# A minibinder against 5-formyltetrahydrofolate cyclo-ligase

A loop tryptophan is the most distinctive residue of this site on 5-formyltetrahydrofolate cyclo-ligase from Flavobacteriales. It shares the surface with other aromatic rings, several glycines and many basic side chains. All structures and binding effects described here are computed, not measured.

Target: MKKNVRKEYLAKRKQFTTTEINAWSLKIADIFLNSEFTQHQTFHVFLSMPKFNEVNTQYIIDELLRQGKDVVVPKMDGKQLLSCPYTNETKLVKNSWGIMEPESNQEVSPDKIDVVIVPMLISDAKGNRIGYGGGFYDRFLSSLDEKTKFVGVNFFESVKEDIPREEFDVLLDYLITPNDIYKFDK

Starting binder, 91 residues: MTLKEIVEIMKGLNEKEAKEYLEKLKEKKKKELEKAKKDKSLSEKERKKRVKAVKHFVDNIEIFQFLIENLFEYEDVIEFLSVLLEGVESY

Computed backbone of the complex, before any changes:
């Protein structure tokens, strides 16, 4: 079931042009940056993979850095994700999976992260999400302080049908689309 | 051996064969890991570095196994990984 939903939404997203992706990503960034989240100091933001037509997070990252915020980005360490400081001076390299990440293994303590921008393919009305698989974000998010806000970003609104939730899946607190910000009931 | 080379090998295999291949590769690398932990021909610093590198390779094989089981149907996983692993020239 989840495999078919992943395939469906990855295929739908693959049809978007770069112009559409960037235009919609700017709208998402505008909504995020005009929200109460920007009162916080430390943001975990994924580095977008253009090959898979992800939300372009560079607009969020650039403005957070301009505002003097602390940005951290994921780096793979085996089956785990490290949270590494990111600035305009950070050297990025491709890991063995072809994914861009910081060359340095310097990391920020999980308890310092206030907001996480969470990648996904689709979510439901309860804050469940379907990502690429692998469980990296579920493991990462489960390690964070209860104060930390989990903010999904996506081009698609949540589906109305319930996504099957596994025991270790972590729910989103919010979803931002090009249309609006949505808060999930917990 | 690179993850891209592993995917190229798996393109010639059906799902059952690919699962068997990854399991055998994992077992081979786990034995290499145990030998590296005890390799007296390396300094302690060199030994730790090699152990870490082999362990990361084992972790990557386990990620492959997880993706084959959970992400997509087998053929779609292979296509996804092929795109992911293409490198710079595939822009």
């Amino acid at each position: 079931m989840k495999k078919n939903v992943r395939k469906e939404y990855l295929a739908k997203r693959k049809q978007f042009t770069t112009t559409e992706i960037n235009a919609w990503s700017l709208k998402i960034a505008d909504i995020f940056l005009n929200s109460e989240f920007t009162q916080h100091q430390t943001f975990h933001v994924f580095l977008s993979m253009p090959k898979f037509n992800e939300v372009n997070t560079q607009y969020i990252i650039d403005e957070l850095l301009r505002q003097g915020k602390d940005v951290v980005v994921p780096k793979m360490d085996g089956k785990q994700l490290l949270s590494c400081p990111y600035t305009n001076e950070t050297k990025l390299v491709k890991n063995s999976w072809g994914i861009m990440e910081p060359e340095s293994n310097q990391e920020v303590s999980p308890d310092k992260i206030d907001v996480v921008i969470v990648p996904m393919l689709i979510s439901d009305a309860k804050g469940n999400r379907i990502g690429y698989g692998g469980g990296f974000y579920d493991r990462f998010l489960s390690s964070l302080d209860e104060k930390t806000k989990f903010v999904g970003v996506n081009f698609f609104e949540s589906v109305k049908e319930d996504i099957p939730r596994e025991e270790f899946d972590v729910l989103l607190d919010y979803l931002i689309t090009p249309n609006d910000i949505y808060k999930f009931d917990k | 051996m690179t993850l891209k080379e592993i995917v190229e090998i798996m393109k010639g295999l059906n799902e059952k064969e690919a699962k068997e291949y990854l399991e055998k590769l994992k077992e081979k690398k786990k034995k290499e890991l145990e030998k590296a932990k005890k390799d007296k021909s390396l300094s302690e610093k060199e030994r730790k570095k090699r152990v870490k590198a082999v362990k990361h390779f084992v972790d990557n094989i386990e990620i492959f196994q997880f993706l084959i089981e959970n992400l997509f149907e087998y053929e779609d996983v292979i296509e996804f990984l092929s795109v992911l692993l293409e490198g710079v020239e595939s822009y």

The binder meets this tryptophan, Trp97, with helices 1, 3 and 4, while the loop between the last two lies against the target's N-terminal helix. Each mutant is made from the running best binder and compared with it.

## Helix 4 and the preceding loop

The first mutant combines E69D and F80M. Binder Glu69, in helix 3, hydrogen-bonds through its backbone to target Lys3, and Phe80, in helix 4, rests against target Leu10, Phe52 and Tyr132. The pair is predicted to diminish binding. Asp69 only grazes Lys3, and Met80 only grazes Phe52. A flexible methionine may fill this aromatic patch poorly, though either mutation could be responsible.

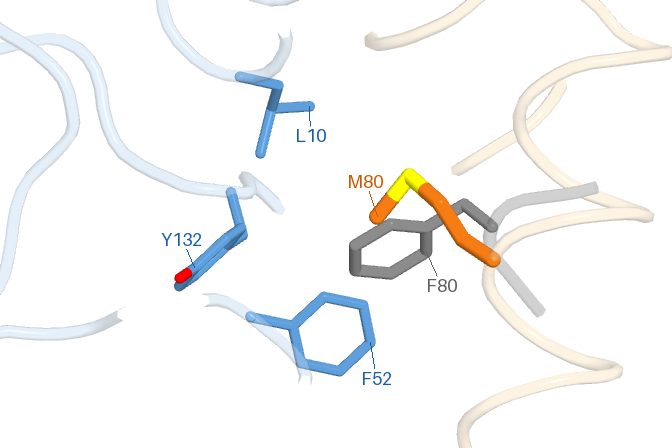
F80M near target Leu10, Phe52 and Tyr132, with the old side chain gray, the new one orange and target residues blue. In every panel, a dashed line is a polar contact in that particular model; the description keeps to bonds found in a majority of the models.

L84F enlarges a helix 4 leucine nestled among target Phe52, Trp97 and Ile99. It is predicted to be deleterious. The ring keeps those partners, reaches Met49 and gains a backbone hydrogen bond to Lys51, but binder Leu81 loses Trp97 and Val83 loses its own bond to Lys51. The extra bulk may displace its neighbors.

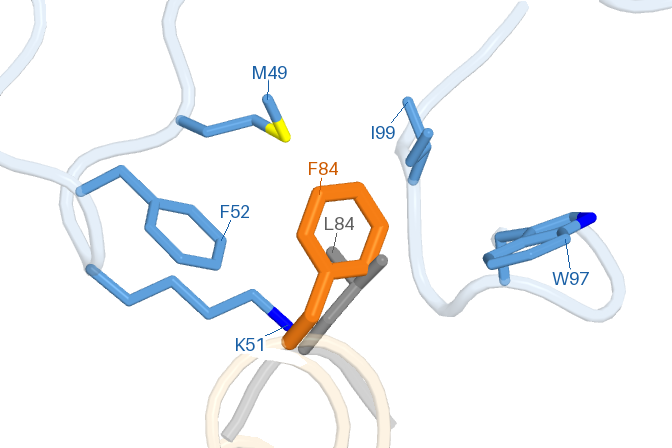
L84F among target Met49, Lys51, Phe52, Trp97 and Ile99.

In the binder loop, L71E replaces a leucine that touches target Tyr132 and hydrogen-bonds through its backbone to Arg6. The effect is predicted to be neutral. Glu71 forms a salt bridge with Arg6, perhaps offset by the nearby negative charge of target Glu166 and by lost backbone hydrogen bonds.

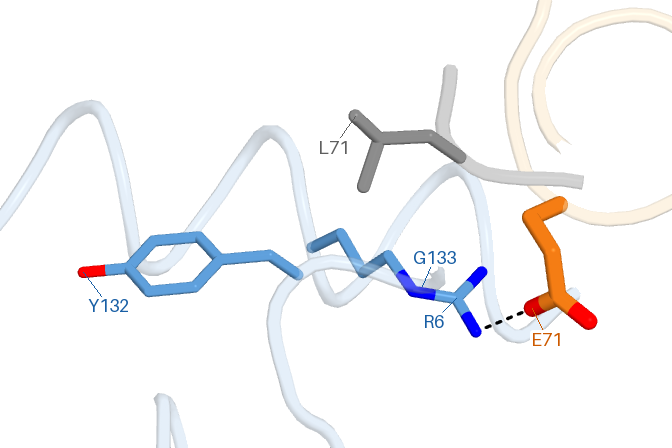
L71E beside target Arg6, Tyr132 and Gly133.

L71I and L84R together alter the leucines facing target Tyr132 and the Phe52, Trp97 and Ile99 cluster. They are predicted to be severely damaging, and no reliable bound arrangement emerges. A charge in that nonpolar cluster could be costly, although the branched isoleucine may contribute too.

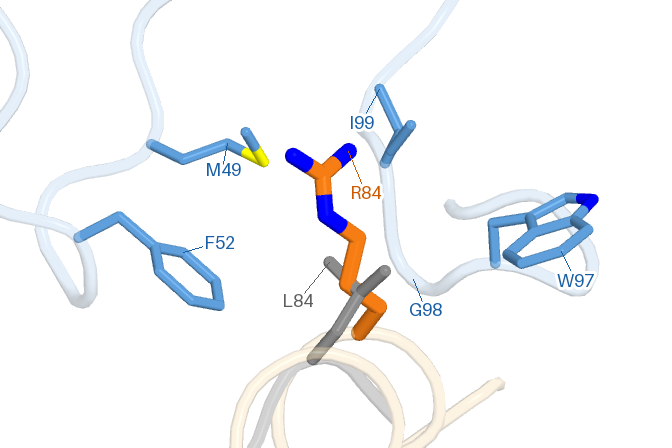
L84R near target Phe52, Trp97 and Ile99.

F72V shrinks a loop residue lying on target Arg6, Lys7 and Leu10, while G87K adds a side chain where the binder just brushes target Lys51 and Lys94. The combination is predicted to diminish binding sharply. The binder's placement becomes uncertain, so contacts offer no explanation, though repulsion between lysines is possible.

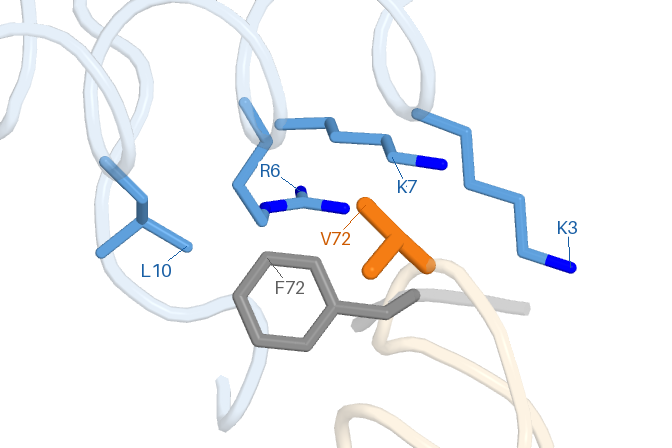
F72V near target Lys3, Arg6, Lys7 and Leu10.

## The polar side of helix 3

Binder Asp59 sits against target Gly78, and Glu62 forms a salt bridge with Lys79. Mutating them to D59E and E62Q is predicted to be damaging. Glu59 scarcely reaches Gly78, and Gln62 has no stable partner. Losing the charge pair is a plausible cause, but it is not tested alone.

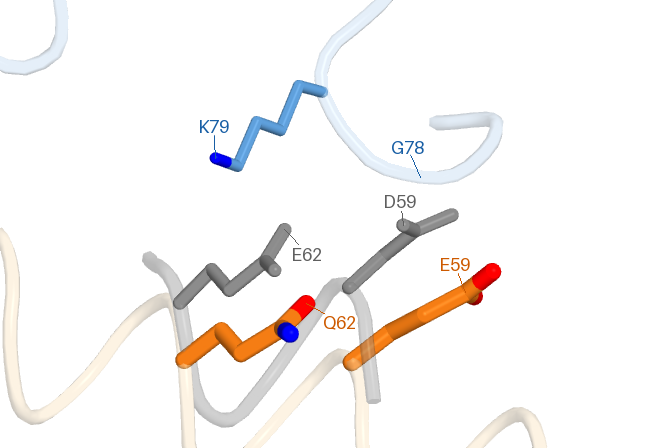
D59E and E62Q opposite target Gly78 and Lys79.

H56K changes a binder histidine in faint contact with target Asp77 and Gly78. It is predicted to be tolerated, with little change. The lysine merely skims target Ser96, apparently exchanging one marginal contact for another.

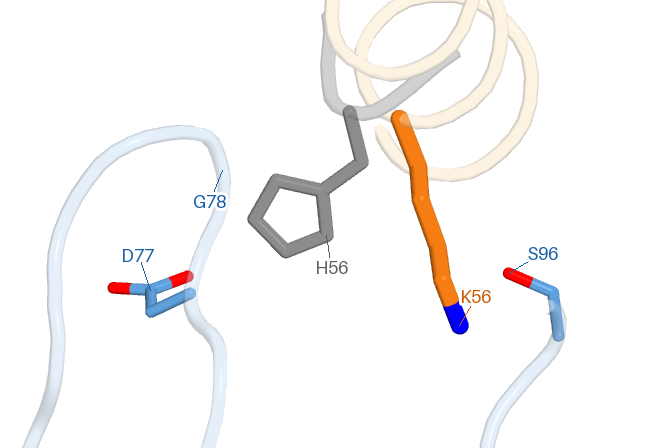
H56K near target Asp77, Gly78 and Ser96.

Binder Asn60 hydrogen-bonds to target Ser96 and Trp97 and lies against the tryptophan. N60D is predicted to boost binding, and it enters the running best. Aspartate keeps the same contacts, so these alone do not explain the gain. A carboxylate may accept hydrogen bonds more strongly and suit the basic surroundings.

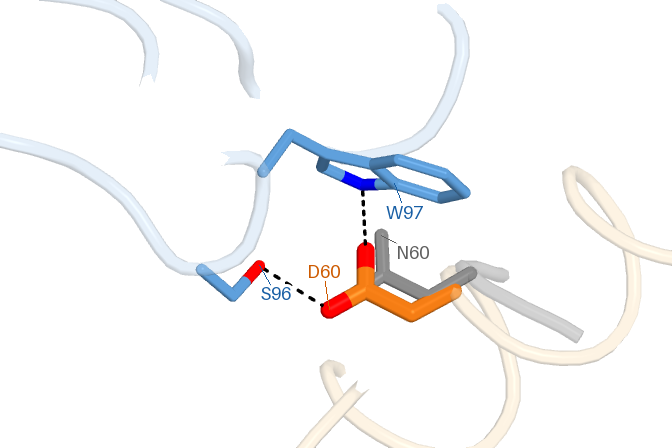
N60D beside target Ser96 and Trp97.

## Nonpolar side chains across the interface

L3W and L71F put rings in place of binder Leu3, which touches target Ser96 and Trp97 from helix 1, and Leu71, which touches Tyr132. This mutant is predicted to be strongly deleterious. It cannot be placed with confidence, and crowding at either position is conceivable.

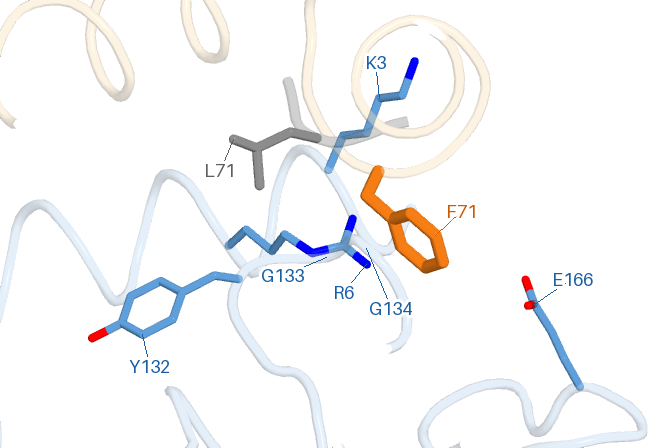
L71F near target Arg6, Tyr132 and Gly133.

F72G removes the binder ring that now lies along target Arg6 and Lys7. The mutation is predicted to diminish binding. Gly72 hardly meets target Lys3, while binder Glu69 loses its bond to Lys3 and Phe80 loses Leu10. In this background, nothing seems to make up for the missing packing.

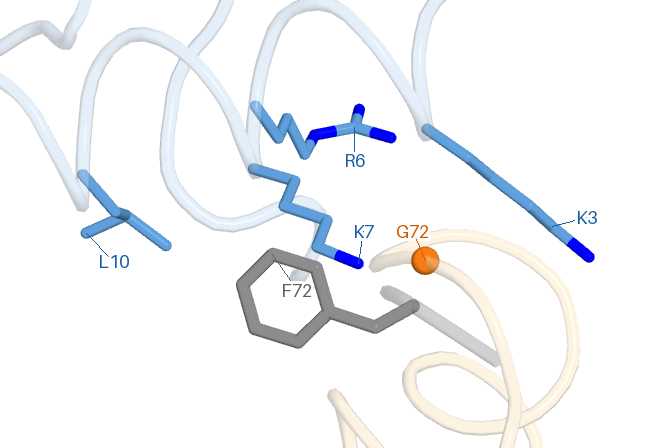
F72G opposite target Lys3, Arg6, Lys7 and Leu10.

Binder Leu85, in helix 4, leans on target Trp97. Its replacement in L85W is predicted to be highly damaging. No dependable complex results, which suggests that a second indole is too large for the space beside Trp97.

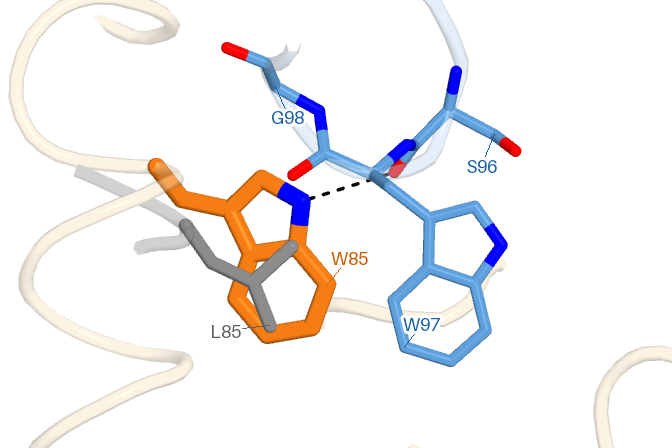
L85W beside target Ser96, Trp97 and Gly98.

F80M returns with L85A, changing the binder's contacts with target Leu10, Phe52 and Tyr132 and with Trp97, respectively. Together they are predicted to diminish binding greatly. The binding mode is again unresolved. Thinning both nonpolar contacts may leave helix 4 too little support, though their shares are unknown.

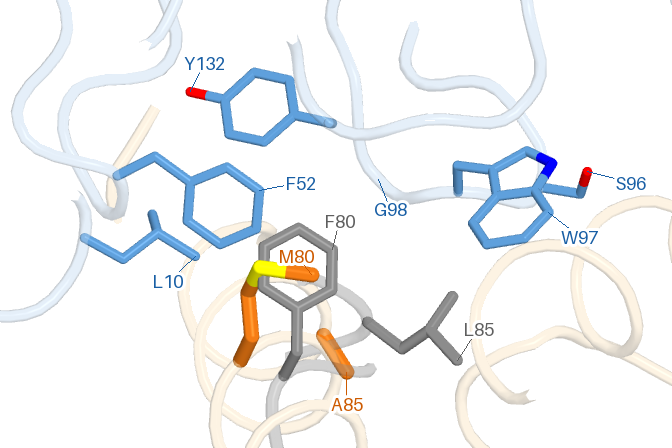
F80M and L85A near target Leu10, Phe52, Trp97 and Tyr132.

## Helices 3 and 4 together

F66K replaces a helix 3 ring resting on target Gly134. Its partner, V83K, replaces a helix 4 valine that touches target Phe52 and bonds through its backbone to Lys51. The two are predicted to be beneficial, and both are carried forward. Lys83 keeps the valine's contacts, lies along Lys51 and adds a hydrogen bond to that residue's backbone. Lys66 stays on Gly134, near the like charge of target Arg139, and binder Asn70 gains a bond to the Gly133 backbone. The new hydrogen bonds may outweigh the repulsion, but neither lysine can be credited alone.

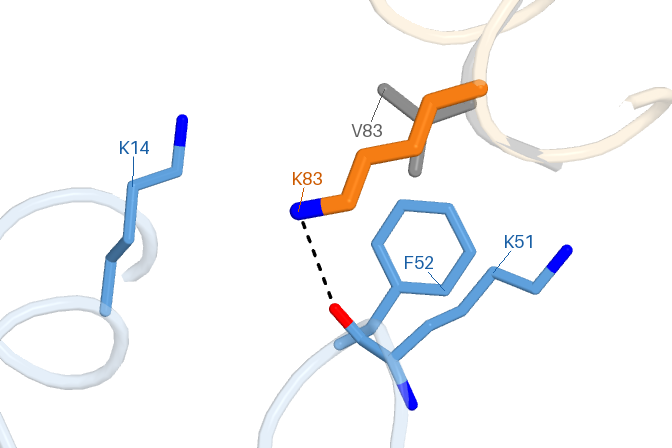
V83K near target Lys14, Lys51 and Phe52.

D60N reverses the earlier mutation beside target Ser96 and Trp97, while L84A trims a leucine that here touches target Phe52 and bonds through its backbone to Lys51. The result is predicted to be very deleterious. Asn60 holds Trp97 but loses Ser96, and Ala84 retains the leucine's partners. The reversal probably gives back the aspartate's advantage, and alanine may underfill its space.

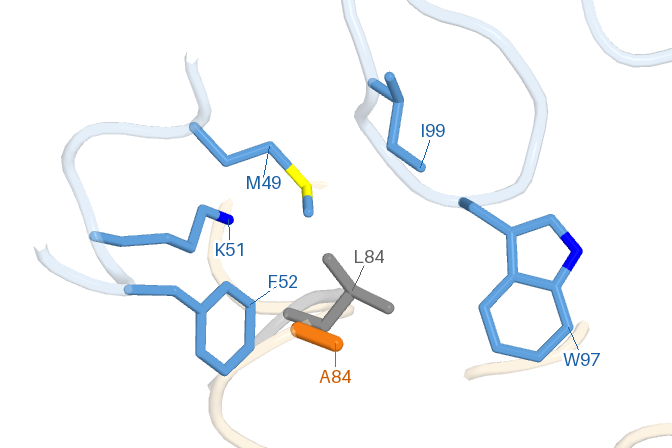
L84A among target Lys51, Phe52, Trp97 and Ile99.

## The loop and the wider scaffold

A53S changes a helix 3 residue with no lasting target contact. It comes with F72G, at a binder position now touching target Arg6, Lys7 and Leu10 and bonding through its backbone to Lys3. This mutant is predicted to be advantageous and becomes the running best. Ser53 makes no steady contact either, and Gly72 keeps only the Lys3 bond. Binder Ile68 gains a backbone bond to Lys3, and Glu79 forms a salt bridge with target Lys14. Since F72G alone scored poorly before, the serine or the newly acquired lysines may allow the loop to settle differently.

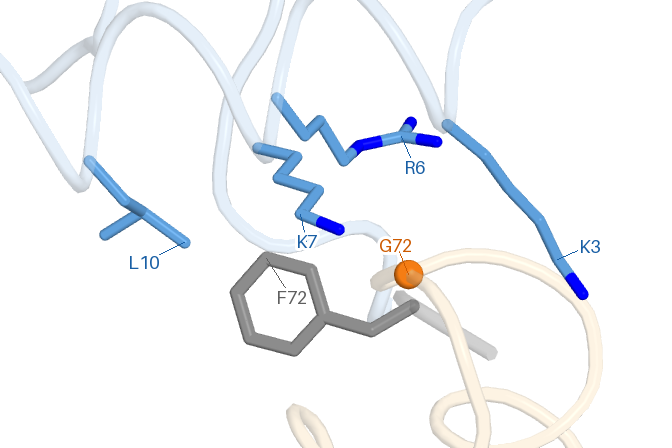
F72G near target Lys3, Arg6, Lys7 and Leu10.

D59N neutralizes the binder aspartate against target Gly78 and Lys79, and L71V shortens the leucine on Tyr132. The pair is predicted to diminish binding substantially. Asn59 loses Lys79, Val71 makes only glancing contacts, and binder Ile68 and Gly72 lose their bonds to Lys3. Lost charge attraction and a shifted loop could both contribute.

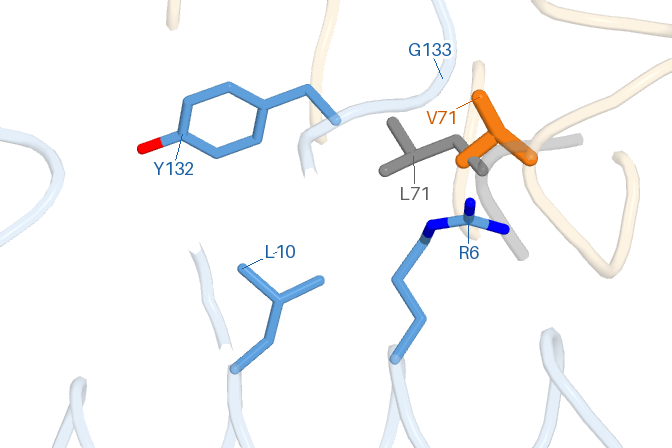
L71V near target Arg6, Leu10, Tyr132 and Gly133.

M10I alters a binder helix 1 residue that has no steady contact with the target. It is predicted to be neutral. Ile10 also stays off the interface, and small contact changes elsewhere appear to balance out.

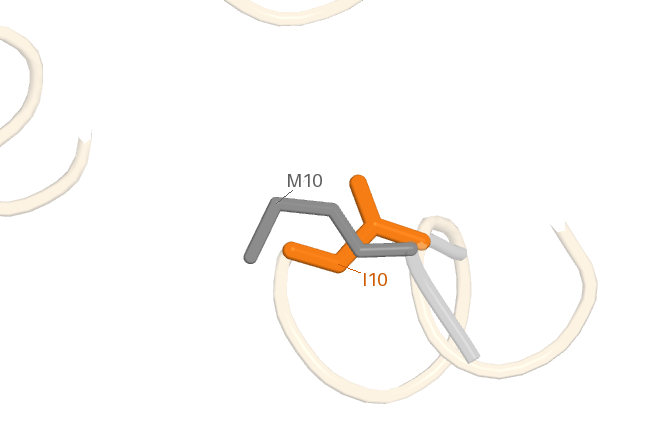
M10I, with no target residue close enough to draw.

## What the target wants

The best design carries A53S, N60D, F66K, F72G and V83K. It has a confidently modelled interface and is predicted to bind far better than the starting design.

Final binder: MTLKEIVEIMKGLNEKEAKEYLEKLKEKKKKELEKAKKDKSLSEKERKKRVKSVKHFVDDIEIFQKLIENLGEYEDVIEFLSKLLEGVESY

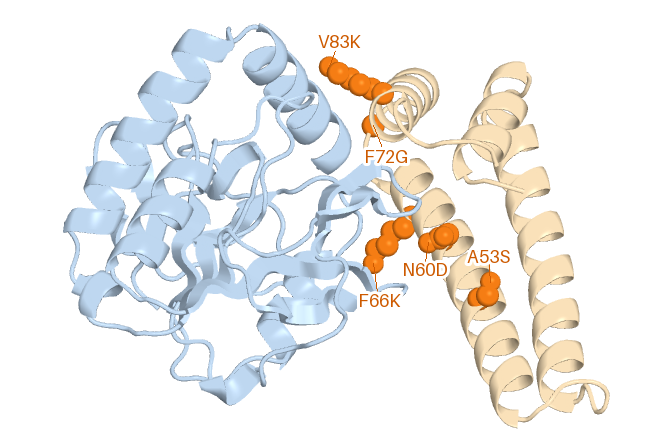
The final complex, with the target pale blue, the binder pale orange and side chains that differ from the start as orange spheres.

The predictions favor surrounding target Trp97 with nonpolar side chains, here binder Leu3, Ile63, Phe64, Leu84 and Leu85, together with a hydrogen-bonding aspartate at position 60. They also favor keeping Phe80 against target Phe52 and Tyr132, although that position is only changed alongside others.

Around this core, the favored design offers acids to target lysines: Asp59 and Glu62 to Lys79, Asp76 to Lys7, and Glu79 to Lys14. Its loop region presents backbone hydrogen bonds to target Lys3 and Arg6. Lysines at binder positions 66 and 83 are favored as a pair, and Gly72 only in their company and with Ser53. Position 71 accepts leucine or glutamate.

The predictions argue most directly against larger rings at binder positions 84 and 85. With less certainty, because the mutations come in pairs, they discourage shrinking those leucines, placing a charge at 84, or removing the acids that face target Lys79.